Scientist: The target is a response regulator transcription factor from Nocardioides, and the binder is a nanobody. Everything said here about binding, structures and outcomes alike, comes from computation and not from measurement.
Target sequence: MTCTRVTSIQSRRPPHPGNLTDREHQVVALIARGCSNHEIAGQLYLSINSVKTYIRSAYRKIGVTRRTQAVIWAIAHDVNENGADQATG
Starting nanobody: QVQLVESGGGLVQAGGSLRLSCAASGSTFSDNSLGWYRQAPGKQRELVAAIDELGGTNYADSVKGRFTISRDNAKNTVYLQMNSLKPGDTAVYYCNLQVIRRGGNDNYWGQGTQVTVSS
The first round is Q98V, counting straight along the binder chain. Q98 is in CDR3 and rests against the target's Y45. What does swapping it for valine do?

Colleague: The variant is more likely to bind, by the model, so V98 is carried forward and this becomes the incumbent. V98 still sits against the target's Y45. The likely reason is polarity: valine is compact and nonpolar, so it can lie against an aromatic ring without burying a polar amide.

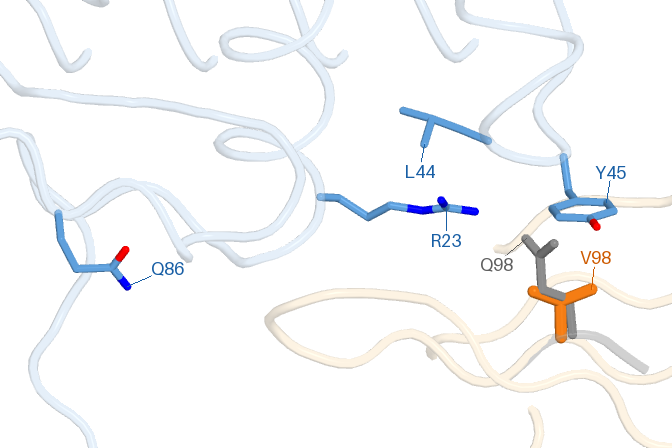
Close-up of Q98V with the old side chain in gray, the new one in orange and the target's residues, including R23, L44 and Y45, in blue. In every panel, a dashed line is a polar contact in that particular model; the discussion ignores those that don't recur across predictions.

Scientist: Next come two CDR3 substitutions together, G103Y + N105Y. In the incumbent, G103 only grazes the target's N82, while N105 hydrogen-bonds to the target's Q26. Do two tyrosines help?

Colleague: No, the double variant is less likely to bind, by the model, and the incumbent stays. Y103 does little more than brush the target's E81 and N82. Y105 gives up the bond to Q26 and lies against the target's Y45 instead, while the backbone of the binder's R101 picks up a hydrogen bond to Q26. That looks like a fair exchange, so the contacts don't explain the drop, and the pair can't be split.

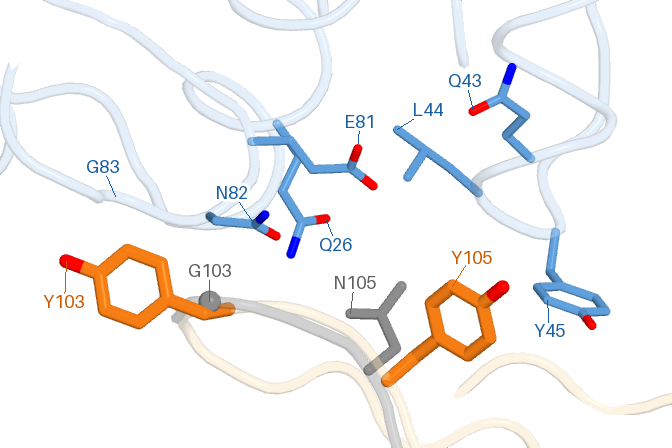
Close-up of G103Y and N105Y, with the target's Q26, Y45, E81 and N82 among the residues drawn.

Scientist: Now CDR2, with E53R. E53 forms a salt bridge with the target's R23, and it both hydrogen-bonds to and lies against the target's Y54. What happens when its charge is reversed?

Colleague: The predicted outcome falls a long way: the variant is much less likely to bind, by the model. It has no reliably placed interface, so no new contacts can be read for R53. Charge is the probable cause, since an arginine here would face the target's R23 with the same sign where there used to be an attraction. The incumbent keeps E53.

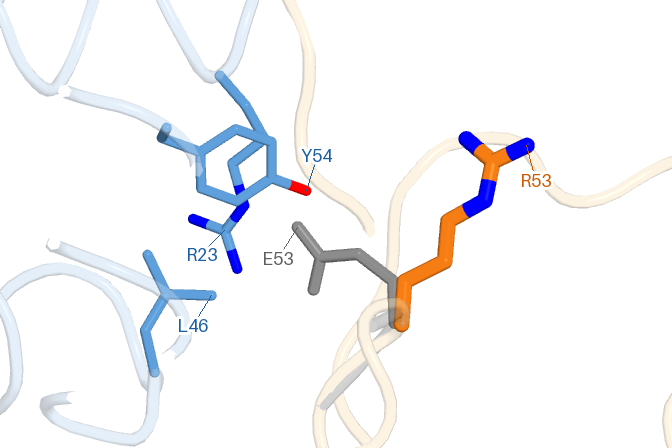
Close-up of E53R, with the variant laid onto the earlier design's pose and the target's R23, L46 and Y54 drawn.

Scientist: Back to CDR3 for N105Q, alone this time. N105 has its hydrogen bond to the target's Q26, and glutamine is the same kind of side chain, one carbon longer. Does the extra length matter?

Colleague: Hardly at all. The variant is about as likely to bind, by the model, and the incumbent is kept. Q105 loses the bond to Q26 and rests against the target's Y45, and the binder's R102 loses a hydrogen bond to the target's H16. My inference is that the bond from N105 to Q26 is not essential, since the prediction holds level without it.

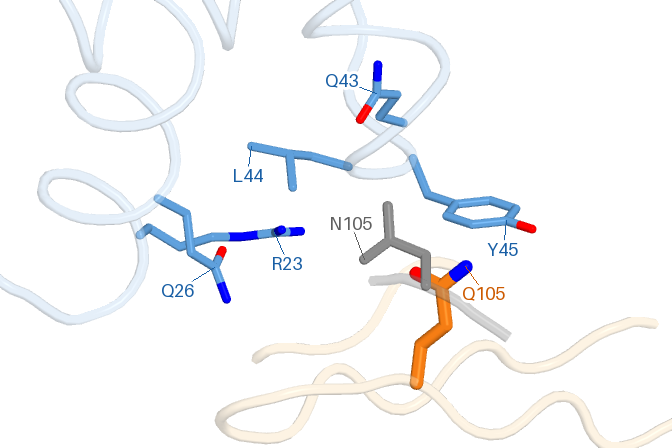
Close-up of N105Q, with the target's R23, Q26, L44 and Y45 among the residues drawn.

Scientist: The next round joins R102A + G103P. R102 is busy in the incumbent: its side chain hydrogen-bonds to the backbone of the target's P14 and to the target's H16, which it also lies against, and its own backbone bonds to the target's D22. It does sit near the target's R13, a like charge. G103 just grazes the target's N82. What is left after the change?

Colleague: Very little, and the variant is less likely to bind, by the model. A102 makes only slight contact with the target's R13 and Q26, and P103 only slight contact with the target's S8. Alanine has no polar group to replace what arginine's side chain offers, which probably contributes, but the proline came along too, so the blame can't be assigned. R102 and G103 stay in the incumbent.

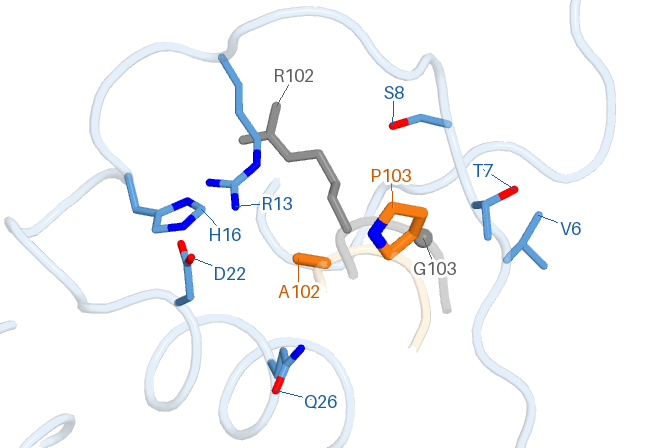
Close-up of R102A and G103P, with the target's R13, H16, D22 and Q26 among the residues drawn.

Scientist: V98L returns to the position changed in the first round. V98 lies against the target's Y45, and leucine is also nonpolar, only slightly larger. Is that a safe move?

Colleague: Not in the prediction: the variant is much less likely to bind, by the model. Yet L98 still lies against the target's Y45, so the listed contacts don't explain so large a fall. All that can be said is that being nonpolar is not enough at this position. V98 remains.

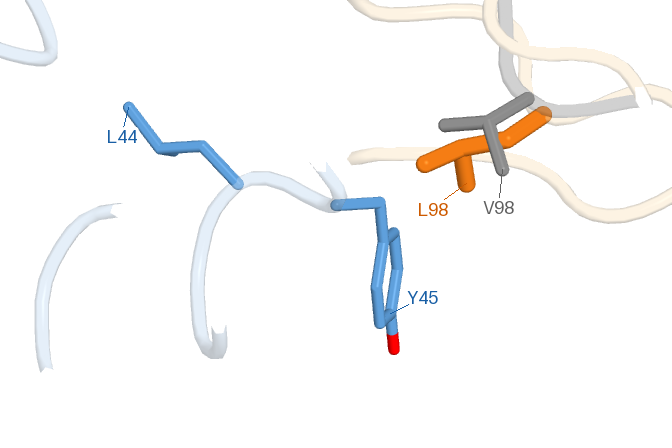
Close-up of V98L, with the target's L44 and Y45 drawn.

Scientist: Then I100E, also in CDR3. I100 rests against the target's R23. Glutamate would bring a negative charge towards that arginine, so could it gain a salt bridge?

Colleague: The model shows no such gain. The variant is much less likely to bind, by the model, and its interface can't be placed with any confidence, so E100 has no contacts to report. The likely reason is that a charged side chain replaces a greasy one where the surface seems to favor nonpolar contact. The incumbent stays with I100.

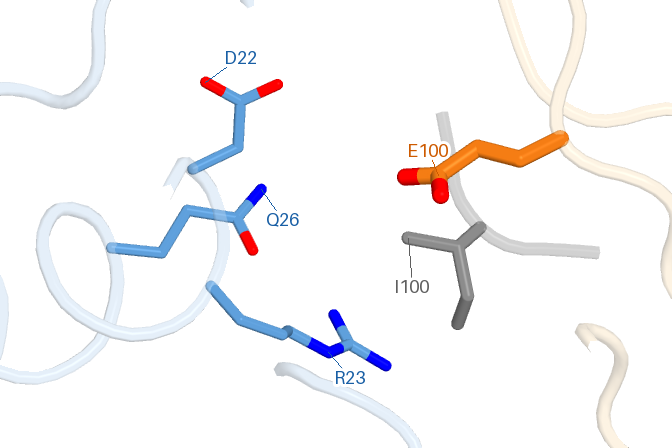
Close-up of I100E, with the target's D22, R23 and Q26 drawn.

Scientist: CDR1 is next, with S33R. S33 hydrogen-bonds to the target's R23 and to the backbone of the target's Y45, and it also touches the Y45 side chain. Arginine is far larger and carries a charge. Can it make up for those bonds?

Colleague: It seems to. The variant is more likely to bind, by the model, and R33 joins V98 in a new incumbent. Both hydrogen bonds go, and R33 lies against the target's Y45. A long side chain can cover more of that ring than serine can, which may be the benefit. The whole pose shifts as well, though, so the gain may not belong to this one contact.

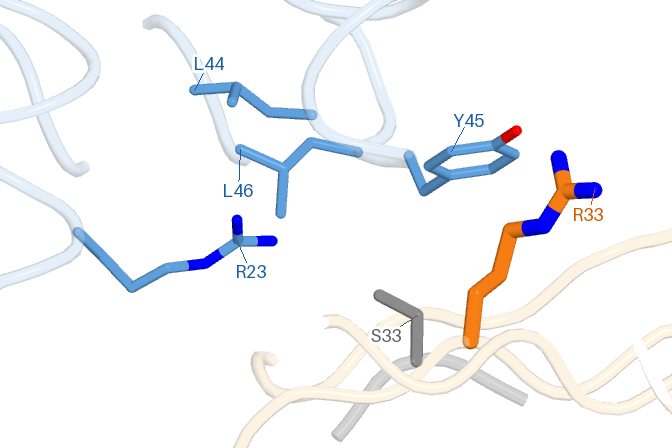
Close-up of S33R, with the target's R23, L44, Y45 and L46 drawn.

Scientist: With the pose shifted, R102Q is tried. R102 no longer holds any lasting contact with the target. Does that make it free to change?

Colleague: Apparently not, because the variant is less likely to bind, by the model. Q102 just grazes the target's R13. As the arginine had no stable partner to lose, the contacts give no reason for the decline. The incumbent keeps R102.

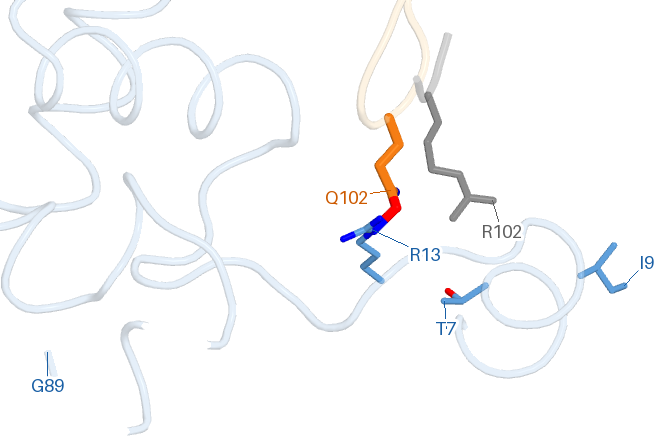
Close-up of R102Q, with the target's T7, I9, R13 and G89 drawn.

Scientist: Two neighbors change in the next round, I100F + R101P. In the shifted pose, I100 lies against the target's Y45, and R101 has no lasting contact. What does the pair do?

Colleague: The pair is more likely to bind, by the model, so F100 and P101 join V98 and R33 in the incumbent. F100 now reaches both the target's R23 and its Y45, and the backbone of the binder's G103 gains a hydrogen bond to the target's Q26. P101 makes no stable contact, and the pose moves again. A broad aromatic side chain probably suits this surface, but this round alone can't separate the phenylalanine from the proline.

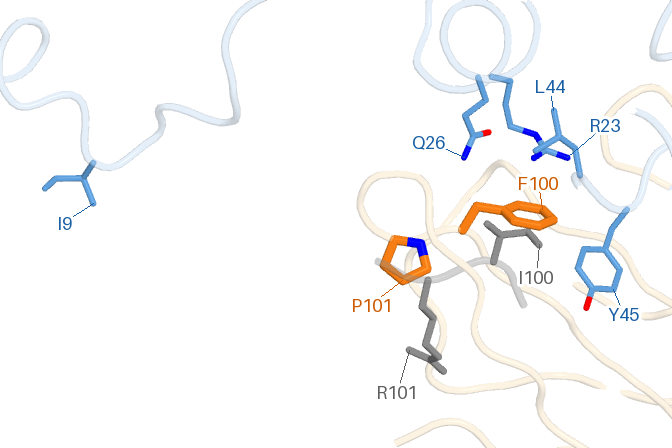
Close-up of I100F and R101P, with the target's R23, Q26, L44 and Y45 among the residues drawn.

Scientist: D52G goes back to CDR2. D52 hydrogen-bonds to the target's S47, both side chain and backbone, and to the target's S50, and it lies against the target's L46. What if that side chain is removed?

Colleague: The variant is much less likely to bind, by the model, and the prediction no longer settles on an interface. Glycine has no side chain, so it can't replace the hydrogen bonds aspartate makes to the serines, which is the simplest explanation. D52 stays.

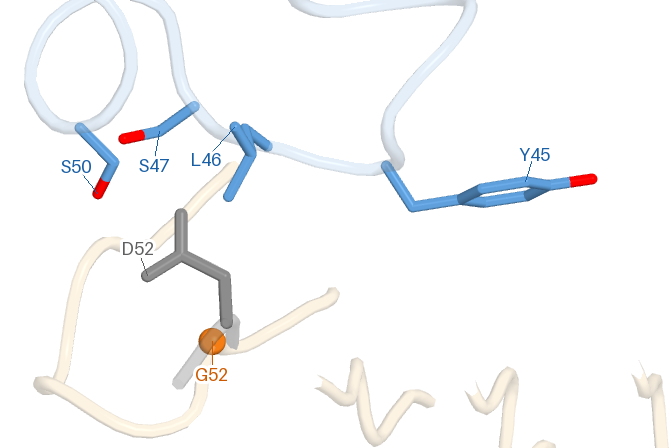
Close-up of D52G, with the variant laid onto the earlier design's pose and the target's Y45, L46, S47 and S50 drawn.

Scientist: F100P tests the new phenylalanine, which lies against the target's R23 and Y45. Proline is nonpolar too. Is that enough?

Colleague: It isn't, by the model: the variant is much less likely to bind. P100 has only slight contact with the target's R23, L44 and Y45. Elsewhere, the binder's N58 comes away from the target's S47, and the backbone bond from G103 to the target's Q26 disappears. Proline is smaller and has no aromatic ring, so it probably covers too little of the surface. F100 is retained.

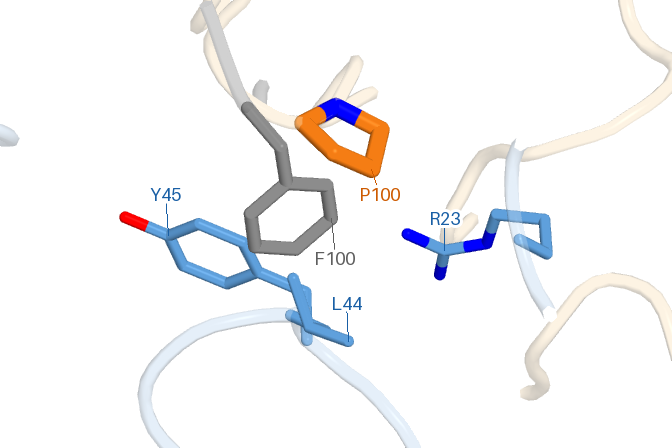
Close-up of F100P, with the target's R23, L44 and Y45 drawn.

Scientist: N58Y is in CDR2, where N58 sits against the target's S47. Would a large aromatic side chain find more to hold?

Colleague: It finds nothing lasting, and the variant is much less likely to bind, by the model. The pose shifts. The binder's R102 regains a hydrogen bond to the backbone of the target's P14 and contact with the target's H16, but G103 loses its backbone bond to the target's Q26, and N105 loses its contact with the target's Y45. Tyrosine's bulk may not fit where asparagine does. The incumbent is unchanged.

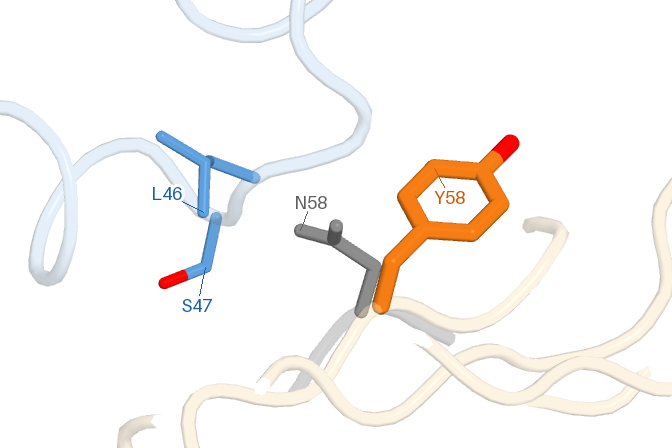
Close-up of N58Y, with the target's L46 and S47 drawn.

Scientist: The next pair is D31V + F100E. D31, in CDR1, has only slight contact with the target's R23, while F100 covers R23 and Y45. What does the model make of it?

Colleague: It makes the pair much less likely to bind. V31 has no stable contact, E100 ends up near the target's D22, the pose shifts and the G103 bond to the target's Q26 is lost. Two negative charges close together are unfavorable, which may be part of the cause. The round doesn't isolate either substitution, though glutamate at 100 also does badly when it replaces isoleucine alone. D31 and F100 stay.

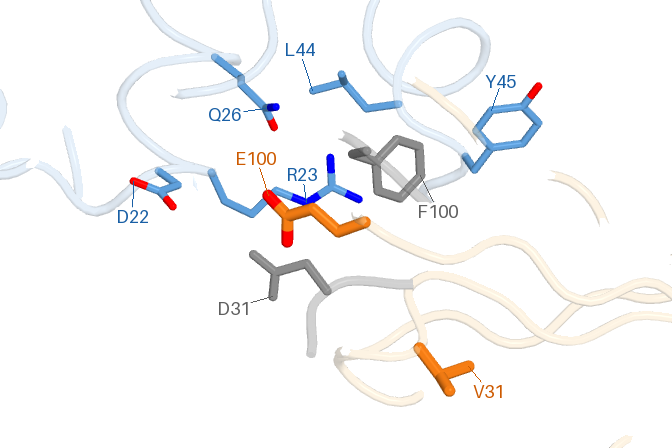
Close-up of D31V and F100E, with the target's D22, R23, Q26, L44 and Y45 drawn.

Scientist: D31E + R33P changes CDR1 at two places. D31 has that slight contact with the target's R23, and R33 lies against the target's Y45. Can proline stand in for the arginine?

Colleague: The pair is less likely to bind, by the model. P33 still touches the target's Y45, but E31 holds nothing stable. Further off, E53 loses its contact with the face of the target's Y54, N105 its contact with Y45, and G103 its backbone bond to the target's Q26. Proline is much shorter than arginine and uncharged, which may matter, but the two changes can't be separated. The incumbent holds.

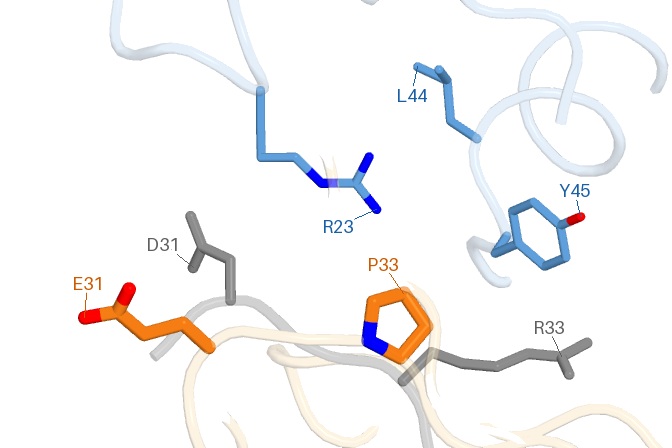
Close-up of D31E and R33P, with the target's R23, L44 and Y45 drawn.

Scientist: F100I puts isoleucine back at 100 while P101 stays. F100 touches the target's R23 and Y45. Does the ring itself matter?

Colleague: By the model it does, as the variant is less likely to bind. I100 keeps the target's Y45 but loses R23, and the G103 bond to the target's Q26 goes too. The smaller side chain without a ring probably covers less. This isolates the phenylalanine: with P101 in place, it is favored over isoleucine. F100 stays.

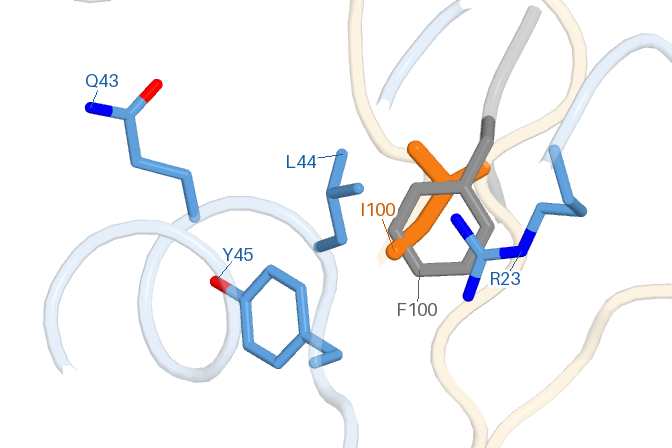
Close-up of F100I, with the target's R23, Q43, L44 and Y45 drawn.

Scientist: E53Q + N58R comes next. E53 has its salt bridge with the target's R23 and its contacts with the target's Y54, and N58 sits against the target's S47. Glutamine resembles glutamate without the charge, so is it close enough?

Colleague: The pair is much less likely to bind, by the model. Q53 keeps a hydrogen bond to the target's Y54 but has no salt bridge with R23, and R58 finds no stable contact. Loss of the negative charge is a likely contributor, but the arginine at 58 may be one as well. Both original residues remain.

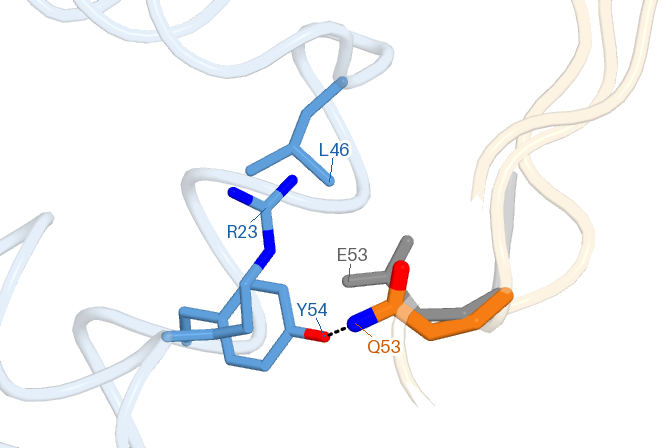
Close-up of E53Q, with the target's R23, L46 and Y54 drawn.

Scientist: V98P + N105D is the next pair. Both V98 and N105 lie against the target's Y45 in the incumbent. What do proline and a negative charge do there?

Colleague: They leave the variant much less likely to bind, by the model. P98 still touches the target's Y45, but D105 has no stable contact. The pose shifts, F100 comes away from the target's R23, and the G103 bond to the target's Q26 is lost. A charged aspartate is probably less suited than asparagine to lying against an aromatic ring, though the proline may be equally to blame. The incumbent is unchanged.

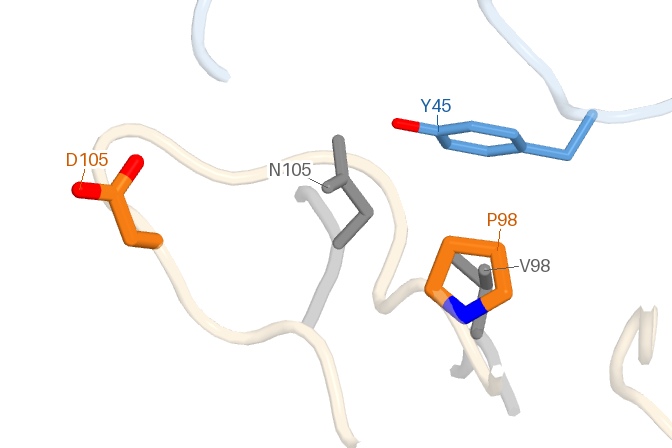
Close-up of V98P and N105D, with the old binder laid onto the new pose and the target's Y45 drawn.

Scientist: Which design does that leave as the best?

Colleague: The one with Q98V, S33R, I100F and R101P. It is much more likely to bind than the starting design, by the model, and its predicted interface is confident.
Final nanobody: QVQLVESGGGLVQAGGSLRLSCAASGSTFSDNRLGWYRQAPGKQRELVAAIDELGGTNYADSVKGRFTISRDNAKNTVYLQMNSLKPGDTAVYYCNLVVFPRGGNDNYWGQGTQVTVSS

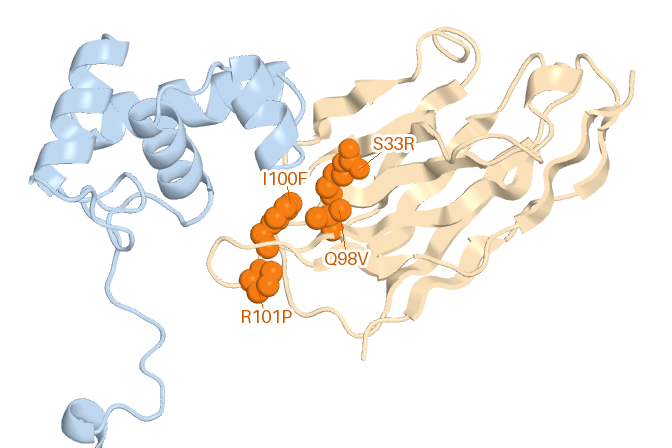
The whole final complex, with the target in pale blue, the binder in pale orange and the side chains that differ from the start as orange spheres.

Scientist: So what does this target want from a binder?

Colleague: The predictions favor a polar, negatively charged CDR2 beside a CDR3 that covers the target's Y45. In CDR2, position 52 needs aspartate for the target's S47 and S50, and position 53 needs a negative charge to pair with the target's R23; a positive charge there is the thing to avoid. L54 lies against the target's S50, T53 and Y54, but it is never varied, so its importance is untested. Position 58 favors the modest asparagine: tyrosine does badly alone, and arginine does badly in a pair.

Scientist: And the other two loops?

Colleague: In CDR3, position 100 wants a large aromatic side chain across the target's R23 and Y45, not proline, and glutamate fails there both alone and in a pair. Position 98 favors valine over glutamine and leucine, for reasons the contacts only partly show. Position 105 tolerates asparagine or glutamine, while tyrosine and aspartate appear only in losing pairs. R102 is best kept, although its role is unclear. G103 is also best left alone, since its backbone can bond to the target's Q26, but it is changed only in pairs. The separate effect of P101 is unknown. In CDR1, arginine at 33 is favored over serine, and proline there is doubtful, having been tried only alongside D31E.